The target is a DUF4240 domain-containing protein from Enterocloster, and the sequence shown may be just one domain of it. Its binding site combines helices and loops, with aromatic and aliphatic side chains set among charged ones.

Target sequence: MDKDNEVKKERKYYTSGPGKPPIFIQAILYEKKMSAIDFFHLTDACLDWEKQGDDIAVIEPLVTLLAAWGDDLIFAFHDTMAELLYSLDTQKIAGDIYKDRSFSADEFLYIRCAALINSKRYYNDIVSGRRKLKGSLSFESILSVPAFAWARVHGKPENEYPHTTKYCYETMSNIEGWKGKTERED

Starting design, a 70-residue minibinder: VDLDDFDDEDLENLPVTALSLRRDDDDDDDGGTRRRRRIRRKIEERKKELLEEHRRDRREFLREKLGIDV

Predicted complex (target, then binder):
Amino acid sequence: MDKDNEVKKERKYYTSGPGKPPIFIQAILYEKKMSAIDFFHLTDACLDWEKQGDDIAVIEPLVTLLAAWGDDLIFAFHDTMAELLYSLDTQKIAGDIYKDRSFSADEFLYIRCAALINSKRYYNDIVSGRRKLKGSLSFESILSVPAFAWARVHGKPENEYPHTTKYCYETMSNIEGWKGKTERED
Amino acid sequence: VDLDDFDDEDLENLPVTALSLRRDDDDDDDGGTRRRRRIRRKIEERKKELLEEHRRDRREFLREKLGIDV
Repeated sequence: MDKDNEVKKERKYYTSGPGKPPIFIQAILYEKKMSAIDFFHLTDACLDWEKQGDDIAVIEPLVTLLAAWGDDLIFAFHDTMAELLYSLDTQKIAGDIYKDRSFSADEFLYIRCAALINSKRYYNDIVSGRRKLKGSLSFESILSVPAFAWARVHGKPENEYPHTTKYCYETMSNIEGWKGKTERED
Repeated sequence: VDLDDFDDEDLENLPVTALSLRRDDDDDDDGGTRRRRRIRRKIEERKKELLEEHRRDRREFLREKLGIDV
């Protein structure tokens, strides 16, 4: 009998789950890319809002789901999250929040994170300017999900998370989103 | 929280992160305006409806996409 279990033991992210992954997960793993539609399905369905007030508990089902299918899913989720945050990183959106209050780069990132954990339509309305981000609504904890999932898969500290996203989402990384005001100067 | 920041569309389509907003017991000032009290009641009503919608949508997604029955 050959080493019939070695493949299963080496691929824990699809052997540790309830069998083979669902078809939409299989597509993500094959492409190593997550669509915005799939991203918003996960944030809409896999956050446990019964646990509101305890952000670690709220994000736990999403962390568990990403960890079940391994690094390619985790990194695809993180890349899509970064791209969506990058698109919100604009002087116009920041101006809607910080009209009469002090700007904080970290706070703006956390407020942008709130746009990621509702519907794709809500996000698109924010990007297009049809709706406004609310400065009182933020969700920093979504930023921890990729590293938490990765750390669980590998039994390692979160600060050893190895992935660098295609888009940087720190505030003001989207140069095009901040050029309009500096060019006016008046 | 700044209740004047929430317009009619926000009250009808409350973002899910509003579930984390604490009930404003500390802002229970007897001199509060009728408008702010109405907005607060609407937000709390919408939060309850939003949580029920979330429970239903989460159950449906888990069953249909992941094969998990909750």

All structures and outcomes here are computational predictions, not measurements. Each step mutates the working design, meaning the best one so far.

## Step 1: H54→L

Binder H54, in helix 3, lies against target W49 and hydrogen-bonds to the backbone of target L47. The H54→L variant is predicted to bind more weakly than the working design, so histidine stays.

Leucine still touches W49, but the hydrogen bond disappears and the binder shifts. The position probably needs a polar group as well as bulk.

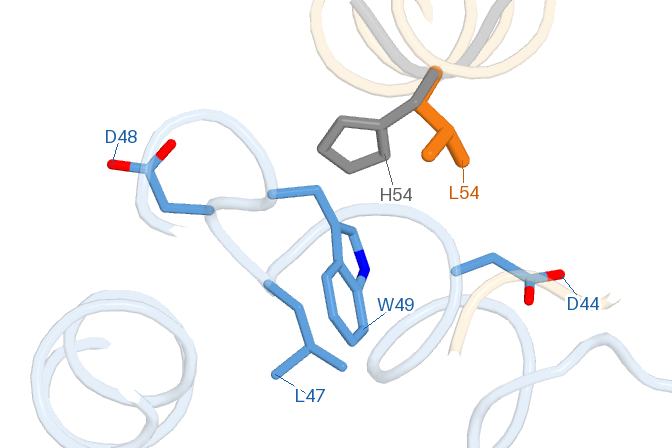
H54→L beside target L47 and W49, with the old side chain in gray, the new one in orange and target residues in blue. The close-ups each come from a single predicted structure, whose polar contacts are dashed; a bond that most other predictions lack is treated as absent in the text.

## Step 2: V1→Y + S20→E + D57→Y

Binder V1, at the N-terminus, grazes target S136, and S20 in helix 2 grazes target W49 and Q52. Binder D57 in helix 3 has no lasting contact. Swapping in all three is predicted to give a stronger binder, which becomes the working design.

Y1 makes no steady contact. E20 rests on W49 and Q52 and hydrogen-bonds to the backbone of target G53, despite the like charge of target D55 nearby. Y57 covers target D44 and A45. The longer side chains at 20 and 57 plausibly extend the interface, but this step cannot separate their contributions.

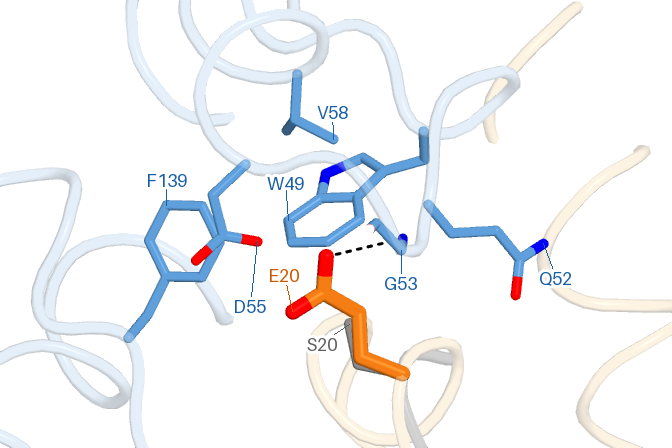
S20→E among target W49, Q52, G53 and D55.

## Step 3: T17→S + L19→P + F61→H

In binder helix 2, T17 touches target W49, A114 and I117 and hydrogen-bonds to target N118, while L19 leans on W49. Binder F61, in helix 3, sits against target F24, H41 and A45. Together the mutations leave a much weaker binder in the prediction and are dropped.

No reliable bound structure emerges. Proline may disrupt helix 2, and histidine may be too polar for F61's site, but neither can be singled out.

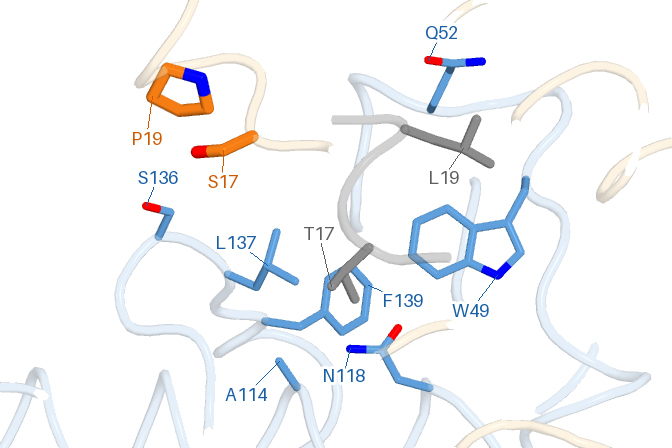
T17→S and L19→P laid onto the earlier design's pose, near target W49, A114 and N118.

## Step 4: D2→N

Binder D2, in the N-terminal loop, only brushes target S136. Introduced into the binder, D2→N leaves the predicted affinity about the same, and the working design is unchanged.

Asparagine brushes S136 just as lightly, so the charge here seems to matter little.

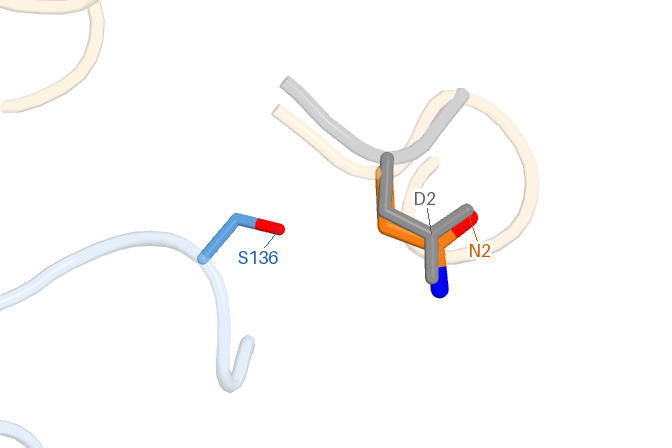
D2→N beside target S136.

## Step 5: R58→H

Binder R58, in helix 3, lies on target A45 and hydrogen-bonds to its backbone. The R58→H variant is expected to bind more weakly and is set aside.

Histidine keeps the hydrogen bond but rests on target C46 and P61 instead. Elsewhere, binder F6 loses target S136 and binder L66 loses target I25. Arginine's long, flexible chain may let the rest of the binder seat better.

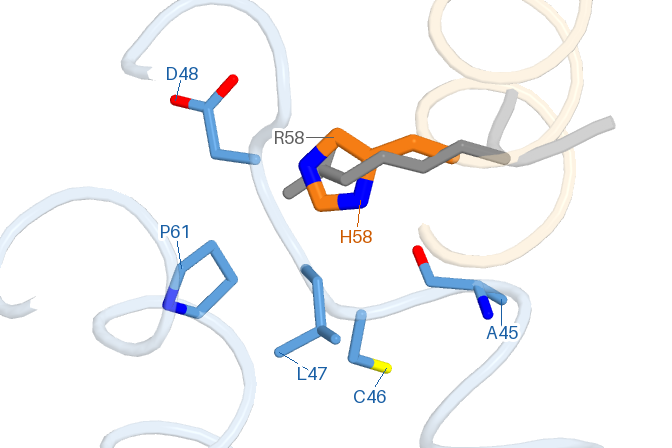
R58→H near target A45, C46 and P61.

## Step 6: F61→D

The ring of binder F61 contacts target F24, H41 and A45. Swapping in F61→D is predicted to leave a far weaker binder, so phenylalanine remains.

The complex can no longer be modelled with confidence. Aspartate removes the ring and puts a charge on a largely nonpolar patch, where shedding its bound water is probably costly.

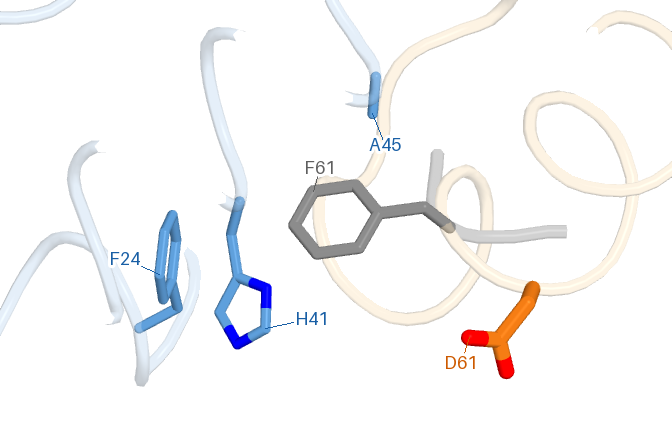
F61→D laid onto the earlier design's pose, with target F24, H41 and A45.

## Step 7: P15→Y

Binder P15, in the loop just before helix 2, nestles against target N118, Y122 and L137. P15→Y leaves a much weaker binder by prediction and is discarded.

The variant has no dependable bound position. Proline is compact and restrains the backbone, so tyrosine may both crowd the site and loosen the loop.

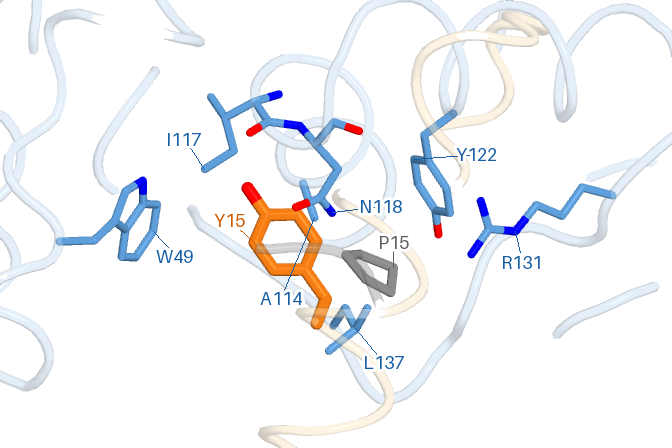
P15→Y laid onto the earlier design's pose, among target N118, Y122 and L137.

## Step 8: Y57→E

Binder Y57 covers target D44 and A45. With Y57→E, the computed affinity falls, and tyrosine is retained.

Glutamate makes no lasting contact, just like the original aspartate. An acid is probably a poor neighbour for D44, whereas a ring offers a broad packing surface. This single mutation supports a role for Y57 in the gain at step 2.

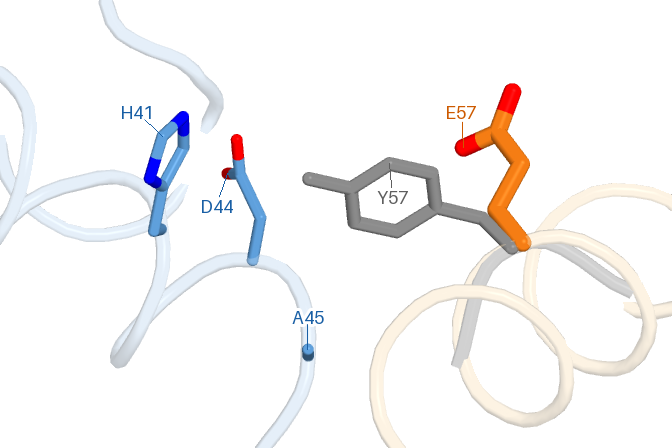
Y57→E beside target H41, D44 and A45.

## Step 9: L21→Y + L62→I + L66→F

Binder L21, in the loop after helix 2, touches target L137. In helix 3, binder L62 grazes target A45 and C46, and L66 lies on target P22, F24, I25 and L65. This variant is predicted to bind far more weakly than the working design and is not kept.

Y21 and I62 make no steady contact, and binder E20 loses its hydrogen bond to target G53. F66 keeps leucine's partners and adds target Y14. The losses may outweigh that addition, though no individual mutation can be blamed.

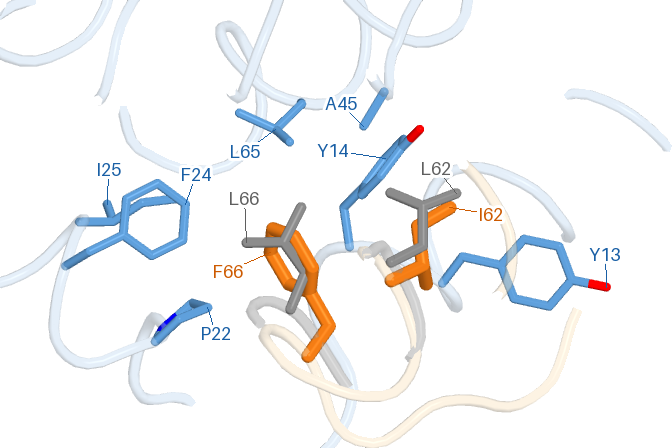
L66→F and L62→I with target Y14, P22, F24, I25, A45 and L65.

## Step 10: V16→I

Binder V16, in helix 2, touches target W49 and N118, and its backbone hydrogen-bonds to N118. Swapping in V16→I gives a stronger predicted binder and a new working design.

Isoleucine keeps the W49 contact and the backbone bond, while farther away binder Y57 gains a hydrogen bond to target H41. The extra carbon may adjust how the binder sits, but the local contacts do not explain the gain.

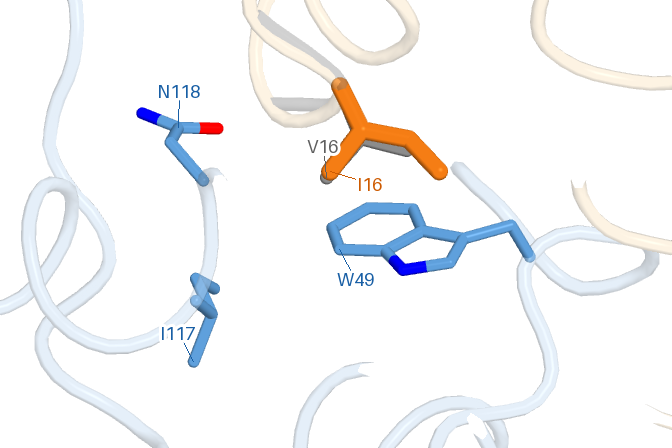
V16→I near target W49, I117 and N118.

## Step 11: A18→M + E20→V + R58→I

Binder A18, in helix 2, grazes target L137. Binder E20 touches target W49 and F139 and bonds to the backbone of target G53. Binder R58 touches target A45 and P61 and bonds to the A45 backbone. The combination leaves a far weaker binder in the model and is abandoned.

No convincing complex is predicted. Valine and isoleucine cannot make side-chain hydrogen bonds, and methionine may be too large, but the causes are entangled.

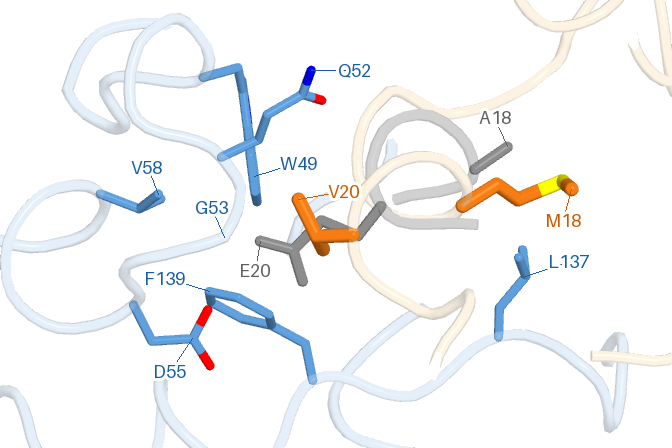
E20→V and A18→M near target W49, G53, L137 and F139.

## Step 12: P15→K

Binder P15 still sits against target N118, Y122 and L137. Introduced here, lysine sharply lowers the predicted affinity, so proline stays.

As with tyrosine, the binder's placement becomes uncertain. The similar result from two such different side chains suggests that proline's own shape and rigidity matter.

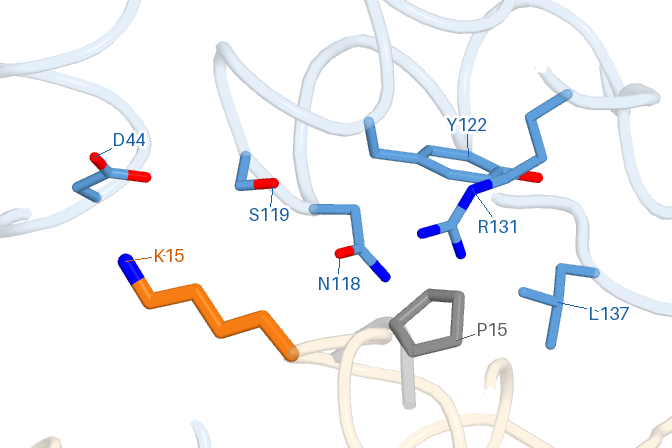
P15→K among target N118, Y122, R131 and L137.

## Step 13: F61→L

Binder F61 spans target F24, H41 and A45. The F61→L variant is expected to bind more weakly than the working design and is not adopted.

Leucine touches target D44 and A45 but no longer F24 or H41, and binder Y57 loses its bond to H41. The loss is milder than with aspartate, suggesting that nonpolar character helps but the larger ring fits best.

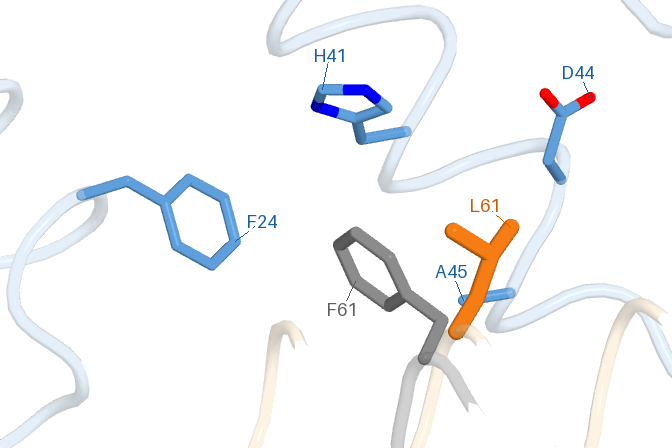
F61→L with target F24, H41, D44 and A45.

## Step 14: T17→S + K48→P

Binder T17 touches target W49, A114, I117 and N118, hydrogen-bonding to N118 through both backbone and side chain. Binder K48, in helix 3, has no steady contact. Swapping in both mutations is predicted to strengthen binding, and they enter the working design.

Serine keeps W49 and the bonds to N118 but gives up A114 and I117, and binder I16 regains packing against N118. P48 makes no steady contact, though it may reshape its helix. The contacts do not reveal which mutation helps. Serine is evidently tolerated, which points toward L19→P or F61→H as the trouble in step 3.

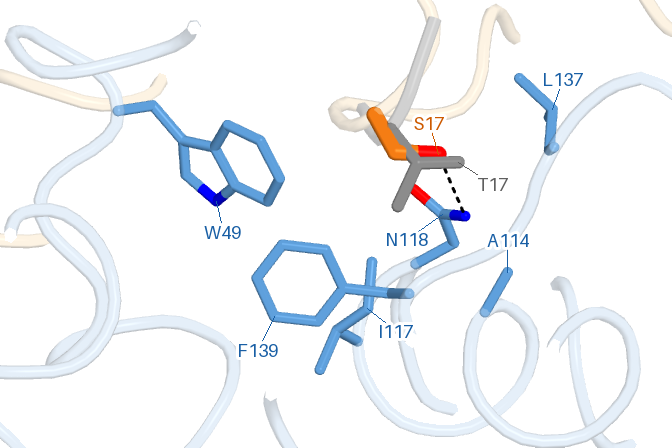
T17→S near target W49, A114, I117 and N118.

## Step 15: D2→N + R46→A + K65→R

Binder D2 brushes target S136. In helix 3, binder R46 has no lasting contact and K65 only grazes target P22 and F24. The three mutations leave a far weaker predicted binder and are not carried forward.

No trustworthy bound structure results, which such marginal contacts do not explain. D2→N alone was neutral in an earlier design, so suspicion falls on the other two or on the combination.

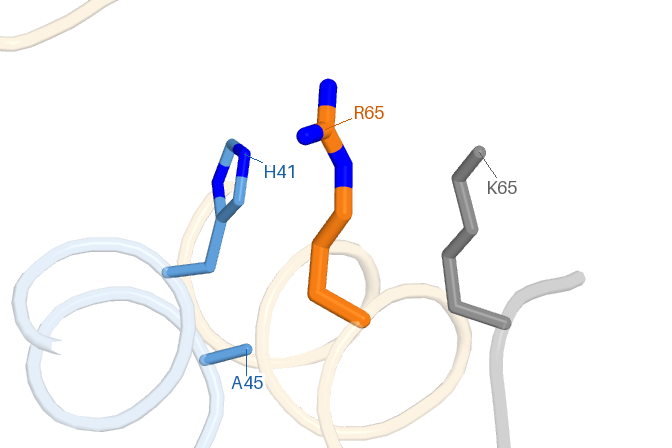
K65→R laid onto the earlier design's pose, with target H41 and A45.

## What the predictions favor

The best design comes from step 14 and carries V1→Y + V16→I + T17→S + S20→E + K48→P + D57→Y. Its interface is modelled confidently, and it is predicted to bind far better than the start.

Final design: YDLDDFDDEDLENLPISALELRRDDDDDDDGGTRRRRRIRRKIEERKPELLEEHRRYRREFLREKLGIDV

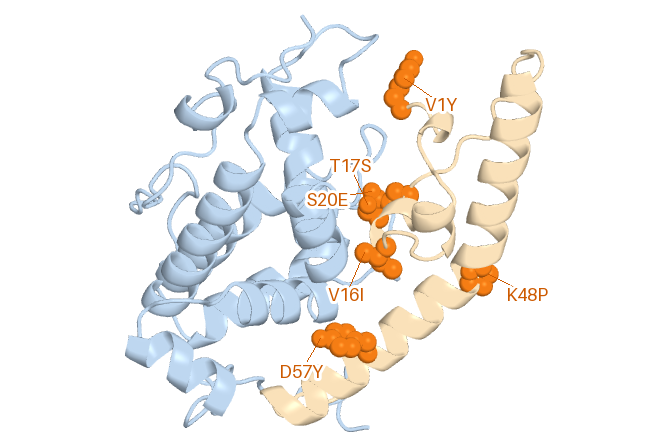
The final complex, with the target in pale blue, the binder in pale orange and side chains that differ from the start as orange spheres.

Around target W49, N118 and L137, the predictions favor a proline at binder position 15, isoleucine over valine at 16, and a small hydroxyl side chain at 17. Binder L19, E20, L21 and L51 complete this patch, and E9, D10 and R55 form salt bridges with target R121, R131/K134 and E50 respectively, although none of these seven is tested alone.

Along helix 3, the predictions favor histidine at 54 and arginine at 58, both reaching the target backbone. They also favor tyrosine at 57 and phenylalanine at 61 over the target surface formed by F24, H41, D44 and A45, with L66 covering the adjoining nonpolar patch. They argue against acids at 57 or 61, leucine at 54 or 61, histidine at 58, and long or bulky replacements for P15.